# A minibinder interface with a DUF4178 domain-containing protein

The target was a DUF4178 domain-containing protein from Cytophagales.

Target sequence: MLKWLRNLFGSKKEKPDEKLTYDPTNVQVKDLRKGAFLDYDLQTWEVKAQYEYDWGDRYFTFEFLLATVEEKRFLHYEEDDGELECTLTEKIRVSSIDADIPEEIHRNGTPPKEITYTYKEKEITFYRDEEGTARFRDVDTRNWEEVTSWSYYDEAEKHVLSVEQWGEKEFEAAVGLVVDESEFSNIILP

Starting minibinder sequence: SSSSASGLSRAEMVAMLRELMERLEAVEASPGSGSAEAQQEIFRLEVAINSLMFDIMDDDEDFAGLYRSRGGEFQRERRALLAEARQ

Backbone model:
Amino acid sequence: MLKWLRNLFGSKKEKPDEKLTYDPTNVQVKDLRKGAFLDYDLQTWEVKAQYEYDWGDRYFTFEFLLATVEEKRFLHYEEDDGELECTLTEKIRVSSIDADIPEEIHRNGTPPKEITYTYKEKEITFYRDEEGTARFRDVDTRNWEEVTSWSYYDEAEKHVLSVEQWGEKEFEAAVGLVVDESEFSNIILP
Amino acid sequence: SSSSASGLSRAEMVAMLRELMERLEAVEASPGSGSAEAQQEIFRLEVAINSLMFDIMDDDEDFAGLYRSRGGEFQRERRALLAEARQ
């Protein structure tokens, strides 16, 4: 308890930018909303949904469901002390990672410190980095749900894997890339 | 699609869901269902059932974002899927 209290007072402050306006001559990822379009990896993606994570103490992170005809990705972004981190992930089955992940969490309260997963034909070792509990919502529904998340990165911090617990027996996972905001272009707002 | 390159068809996933539900019911109905081993198996089956239901619902464009909100529409779709699997 006291450790989390120290982290709370010393770690994160939400920027006072409610995104009330945007610069039409310089549209950024933070300006995305449902119905927007953007280019990434030689494809045009539509923003199909917008999500919000409330980690407490006014610390929020944001997520967009991006889709083409055949593909879906989750663009998650957070801003901490002026530093922006973006990740672009896709859902995977928890059982495809390690058959024991839900059982490890159930018995030990945490998943393994290291996870090996083959992503796009490359075997990658992921190291557990952060754990947090947030309230989550789709901005259109106003329903908040609790989620506990464990994030993992490879040594080079180019890949990310997440494990999420949405209920005692409800687990999800995602894997993908740490990306730079500059990799997205031609943003068109609705 | 039901492509063998990337995954199972919806019909195949619903059939798997039915099989998991039948196995769960069998373990729960057994004389030894209160044992630690049986309870561990029940946990594993319930996790597998939940994971498969989310996969099926996530593939549906109309509901992909709804399962994350876990509101009334999500619960209705979840119940409908379980009913479909029992057919």

Nothing here rests on measurement; every structure and every effect on binding is a prediction.

## The binder's loop and second helix

Trial 1 looked at Gly71Leu, in the loop between the binder's second and third helices, and the prediction was essentially no effect on binding. Gly71 had only grazed target Asn143, and the leucine found no lasting partner. Nearby, binder Arg68 gave up target Tyr51, Tyr53 and Glu63 but gained Trp166, and new packing elsewhere may have offset its losses. The starting design remained the reference, the best design so far.

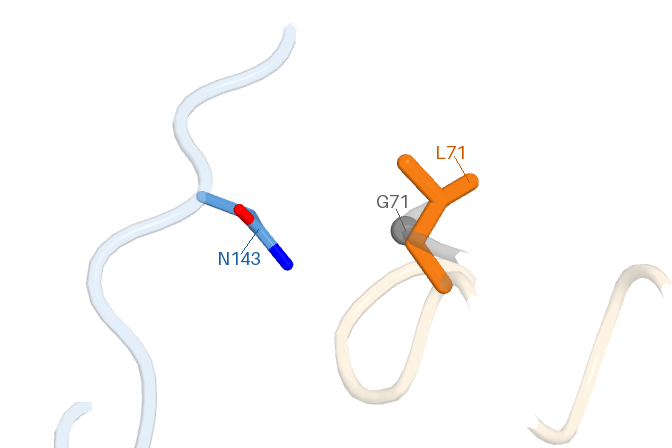
Gly71Leu beside target Asn143, with the old residue in gray, the new one in orange and the target in blue. Dashes in these pictures mark polar contacts in a single prediction; some don't hold up in repeat predictions, and the text doesn't count them.

With Asn50Glu introduced into helix 2 in trial 2, the predicted affinity held about steady. Asn50 had hydrogen-bonded to the backbone of target Lys169 and rested against Glu170. The glutamate kept the packing but lost the hydrogen bond and put a like charge beside Glu170, which also lost its salt bridge to binder Arg78. New packing by binder Phe43 and Phe54 may have compensated. The substitution was not kept.

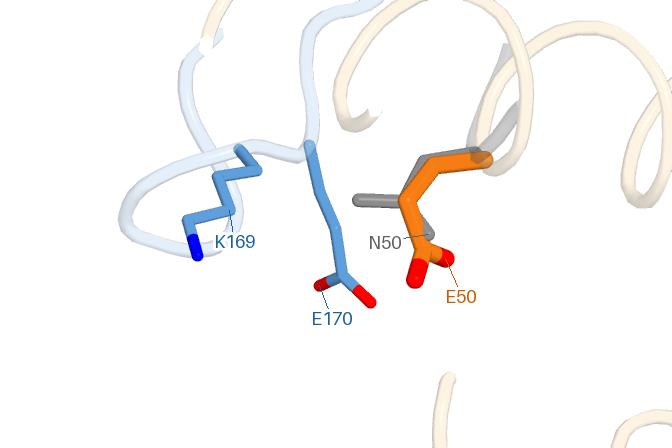
Asn50Glu with target Lys169 and Glu170.

In trial 3, the loop variant Tyr67Phe showed essentially unchanged binding in the model. The tyrosine had lain against target Glu172, whereas the phenylalanine met target Phe74 and Lys91. The hydroxyl therefore seemed dispensable, but removing it brought no advantage, and Tyr67 stayed.

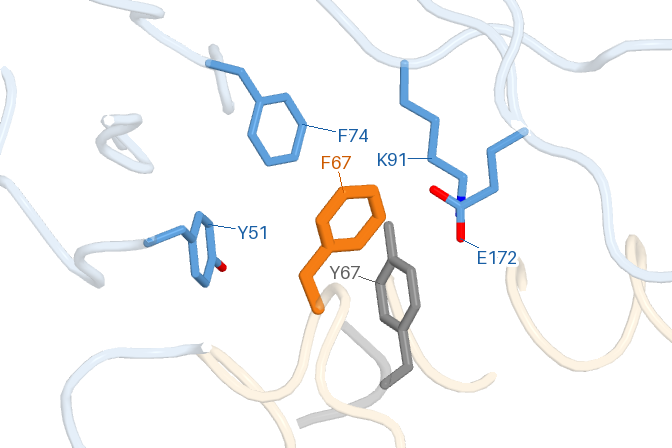
Tyr67Phe with target Tyr51, Phe74, Lys91 and Glu172, the old binder overlaid on the new pose.

## The face opposite the target's helix

In trial 4, the Phe43His variant was predicted to be a far worse binder than the reference. From helix 2, Phe43 had nestled against target Pro102, His106 and Lys169. With histidine there, the binder could not be placed reliably on the target. Histidine is aromatic but smaller and more polar, which suggested that this site favored a large nonpolar ring. Phe43 was retained.

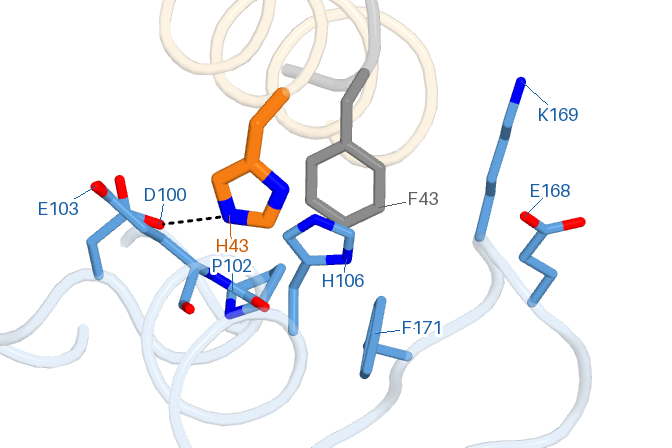
Phe43His among target residues including Pro102, His106, Lys169 and Phe171.

Relative to the reference, Gln40Arg in trial 5 made the predicted interaction stronger. At this helix 2 position, glutamine and arginine alike only brushed target Glu103. Elsewhere, binder Phe43 gained packing against target Phe171, and binder Ala64 against target Lys72. A positive charge near Glu103 may have supplied some longer-range attraction, but the arginine's direct contacts did not explain the gain. This variant became the reference.

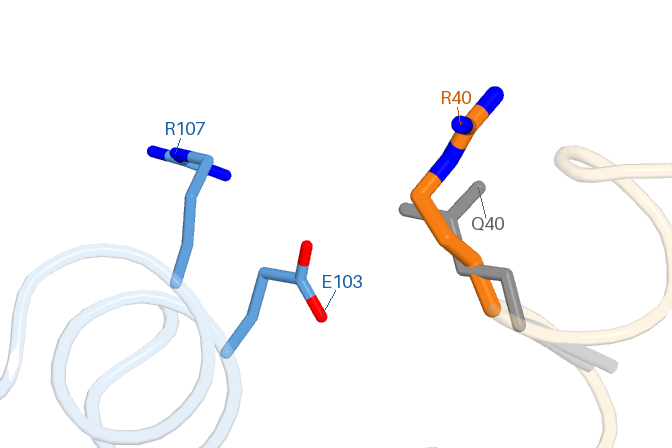
Gln40Arg with target Glu103 and Arg107.

## Charged and aromatic side chains of the loop and helix 2

Trial 6 examined Arg70Gly in the binder's loop, and the predicted result was little change in binding. Arg70 had leaned on target Glu145 and Trp166 and formed a salt bridge with Glu170. Glycine replaced these contacts with a backbone hydrogen bond to Glu145, while a few other contacts lapsed. The exchange appeared roughly even, and the reference stood.

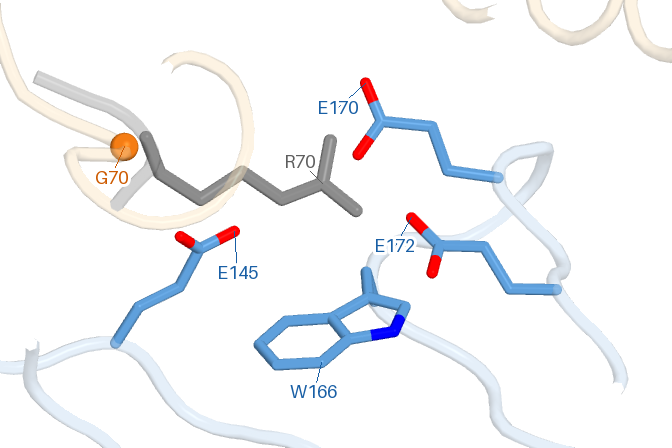
Arg70Gly with target Glu145, Trp166, Glu170 and Glu172.

With Asp55Gln introduced into helix 2 in trial 7, the computed affinity fell. Asp55 had formed salt bridges with target Lys91 and Arg93, whereas the neutral glutamine merely rested against Arg93. The likeliest cause was the loss of a negative charge facing this basic pair, although binder Arg68 also traded a hydrogen bond to target Tyr53 for a salt bridge with Glu172. Asp55 stayed.

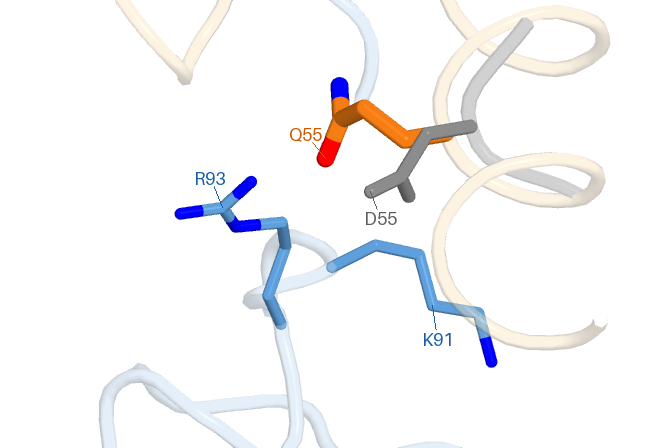
Asp55Gln with target Lys91 and Arg93.

In trial 8, the Phe43Leu variant showed far poorer predicted binding and was set aside. In the reference, the phenyl ring touched target Pro102, His106, Lys169 and Phe171; with leucine, no dependable binding arrangement emerged. Taken with the histidine result, this implied that neither hydrophobicity nor aromaticity alone sufficed, and that the site suited the broad, flat, nonpolar face of phenylalanine.

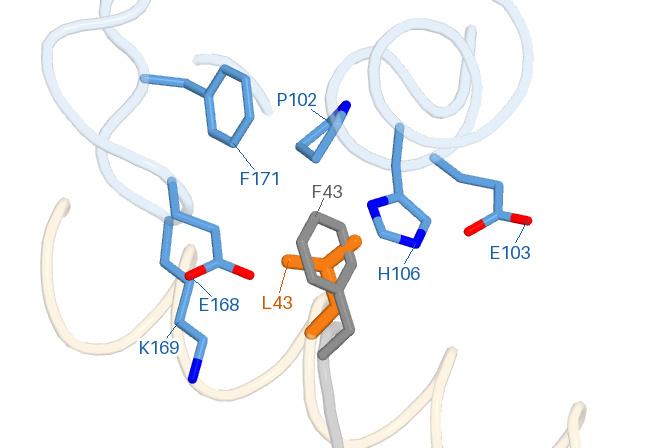
Phe43Leu among target residues including Pro102, His106, Lys169 and Phe171.

The Phe54Gln variant of trial 9 was modelled as a better binder than the reference. This helix 2 side chain moved its packing from target Glu170 to Glu172. In the loop, binder Tyr67 left target Glu172 for Leu65 and Lys72, and binder Arg68 gained a backbone hydrogen bond to target Tyr51. A polar amide plausibly suited this charged surface better than a phenyl ring did. The substitution joined Gln40Arg in the new reference.

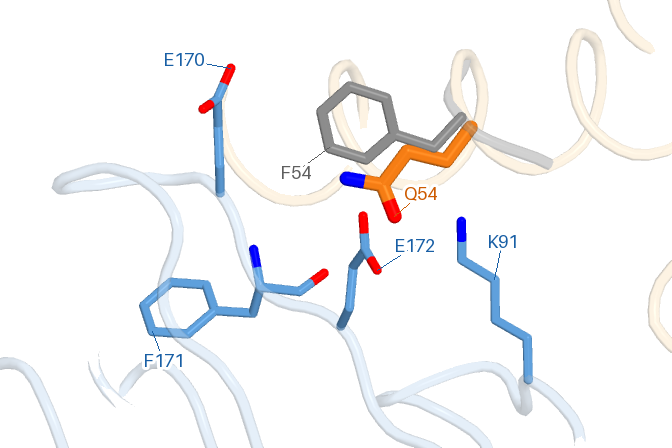
Phe54Gln with target Lys91, Glu170, Phe171 and Glu172.

## The loop backbone and helix 1

Relative to that reference, Tyr67Pro in trial 10 made the predicted interaction weaker. Tyr67 had been in contact with target Leu65, Lys72, Phe74 and Lys91, while proline met only Asp138. Neighboring binder Arg68 lost its backbone hydrogen bond to target Tyr51 and its salt bridge with Glu172. Since phenylalanine had been tolerated earlier, the cost probably came from removing the aromatic ring, constraining the backbone, or both. Tyr67 was retained.

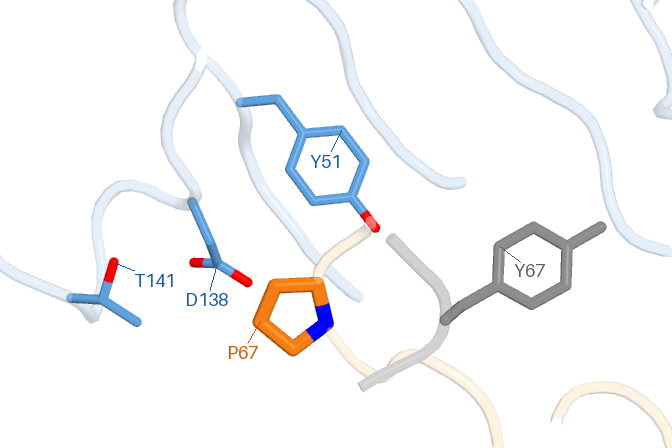
Tyr67Pro with target Tyr51, Asp138 and Thr141, the old binder overlaid on the new pose.

Trial 11 tested Ala64Pro in the same loop, and binding was predicted to stay about the same. Alanine had skimmed target Leu65 and Lys72, and proline skimmed Leu65 alone. Binder Arg68 lost its backbone hydrogen bond to target Tyr51, and binder Arg78 its salt bridge with target Glu170, without evident cost. This marginal position seemed to tolerate proline, but the substitution was not kept.

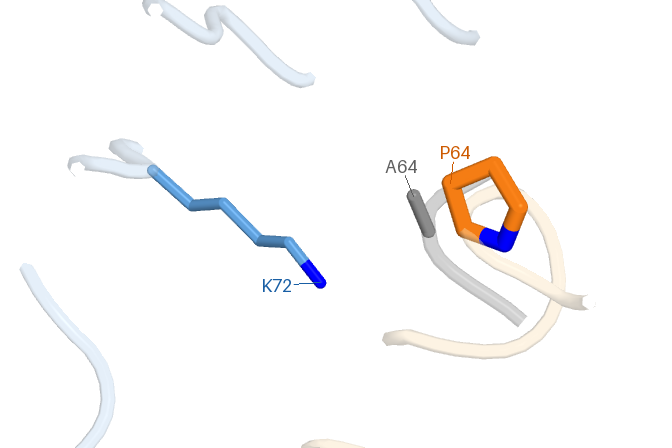
Ala64Pro with target Lys72.

With Val14Ile introduced into helix 1 in trial 12, the modelled affinity held about level. Neither residue made a lasting contact with the target, so the extra methylene group presumably had nothing to add to the interface. The reference was unchanged.

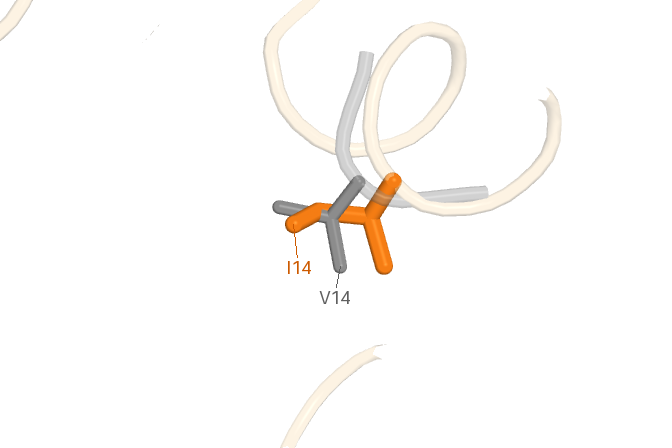
Val14Ile, with no target residue near enough to be drawn.

## The loop beside target Trp166

In trial 13, the Arg70Gly variant, now made on the reference carrying Gln54, showed better predicted binding. Arg70 had lain against target Glu145 and Trp166 and paired with Glu172; glycine made only glancing contact with Phe136, Glu145 and Trp166. The binder shifted on the target, so that its Gly65 gained a backbone hydrogen bond to target Lys91, and its Leu66 and Tyr67 reached target Lys72 and Ala49, respectively. Helix 2 meanwhile lost some contacts with target Lys169 and Glu170.

A small, flexible residue may have let the loop settle more closely. The same substitution had been neutral in trial 6, and the two backgrounds differed only at position 54, so its benefit apparently depended on Gln54. This variant became the reference.

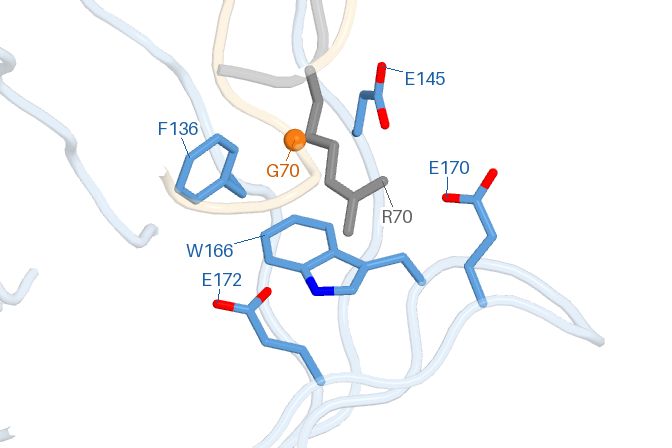
Arg70Gly with target Phe136, Glu145, Trp166, Glu170 and Glu172.

The Ser69Val variant of trial 14 was predicted to bind the target better than the reference did. Ser69 had touched target Trp166 and hydrogen-bonded to Glu172 through both backbone and side chain. Valine kept the backbone bond and packed against Trp166, Glu170 and Glu172, while helix 2 recovered its lost contacts with target Lys169 and Glu170. Broader packing by the branched side chain seemed to outweigh the missing hydroxyl, and the substitution was carried forward.

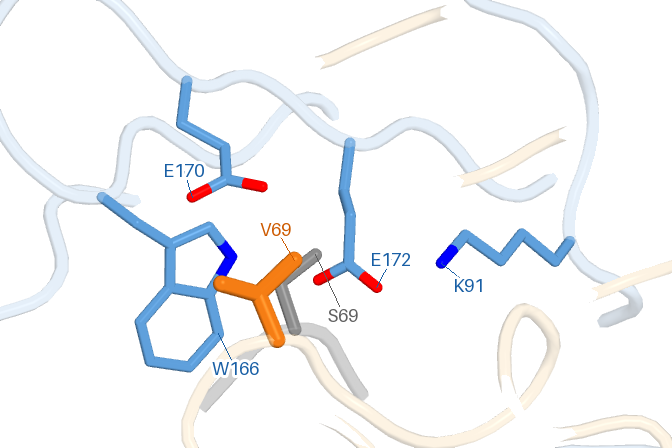
Ser69Val with target Lys91, Trp166, Glu170 and Glu172.

## The amino-terminal loop and helix 3

Relative to the reference, Ser6Glu in trial 15 made the predicted interaction neither clearly stronger nor weaker. Ser6, in the binder's amino-terminal loop, had scarcely reached target Arg93, and glutamate formed a salt bridge with it. An ion pair made from a presumably mobile segment may only just repay the cost of ordering it and shedding water. Ser6 stayed.

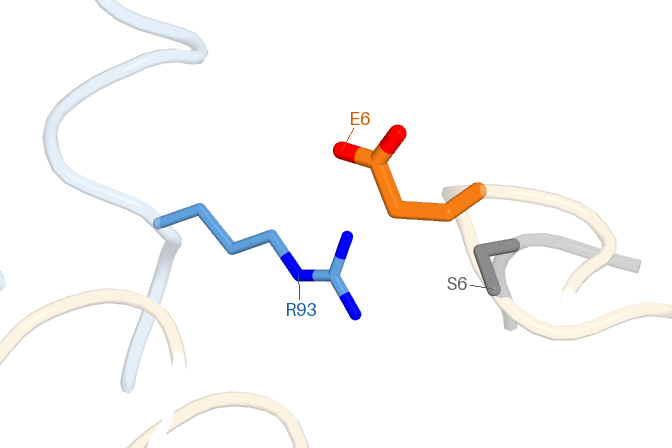
Ser6Glu with target Arg93.

Trial 16 looked at Phe74Leu in the binder's third helix, and the prediction was greatly reduced binding. Binder Phe74 had made only light contact with target Lys91 and Glu170, and leucine made none that persisted, a difference too small to explain the result. However, binder Tyr67, Gly72 and Glu73 lost their respective contacts with target Ala49, Asp138 and Lys34. The ring may therefore have supported the loop and the start of helix 3. The substitution was discarded.

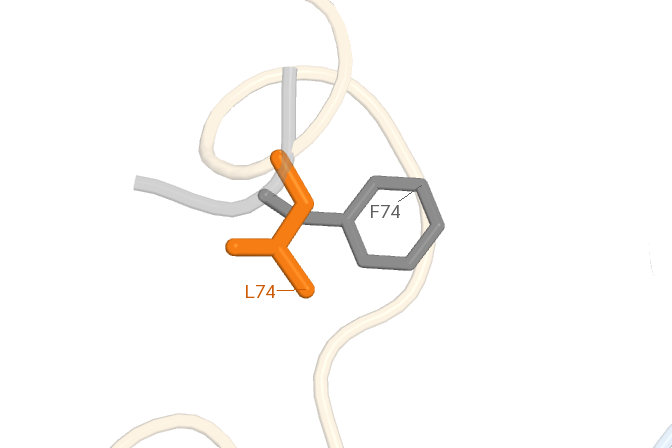
Binder Phe74Leu, with the old binder overlaid on the new pose and no target residue near enough to be drawn.

## The interface as a whole

The best design was that of trial 14, combining Gln40Arg, Phe54Gln, Ser69Val and Arg70Gly. It was predicted to bind far better than the starting design, with a confidently modelled interface.

Final sequence: SSSSASGLSRAEMVAMLRELMERLEAVEASPGSGSAEAQREIFRLEVAINSLMQDIMDDDEDFAGLYRVGGGEFQRERRALLAEARQ

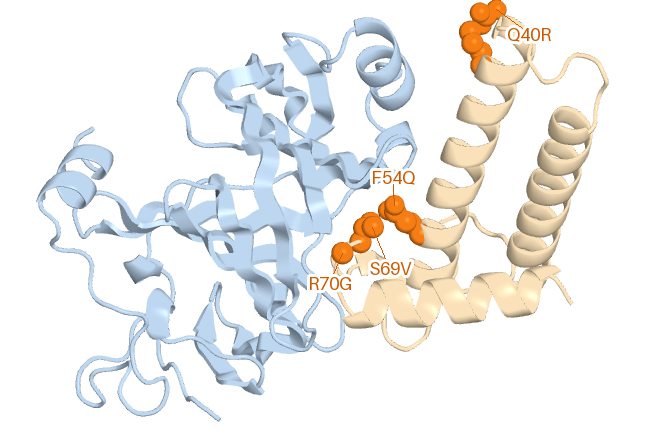
The whole final complex, with the target in pale blue, the binder in pale orange and the side chains that differ from the start as orange spheres.

On binder helix 2, the predictions favored phenylalanine at 43 against target Pro102, His106 and Lys169, arginine at 40 near target Glu103, and a negative charge at 55 facing target Arg93. At 54 they preferred glutamine, which in the final model hydrogen-bonded to target Lys91, Glu170 and the backbone of Phe171.

In the binder's loop, they favored an aromatic ring at 67, valine at 69 against target Trp166 and, once Gln54 was present, glycine at 70. Binder Arg68 lay against target Tyr51, Phe74 and Phe136 and paired with Glu63, Glu164 and Glu172, although no substitution tested its importance. On helix 3, phenylalanine was preferred at 74 despite its slight contact with the target.

The predictions argued against histidine or leucine at binder position 43, leucine at 74, proline at 67 and neutral glutamine at 55, and they gave no clear reward for an added salt bridge from the amino-terminal loop.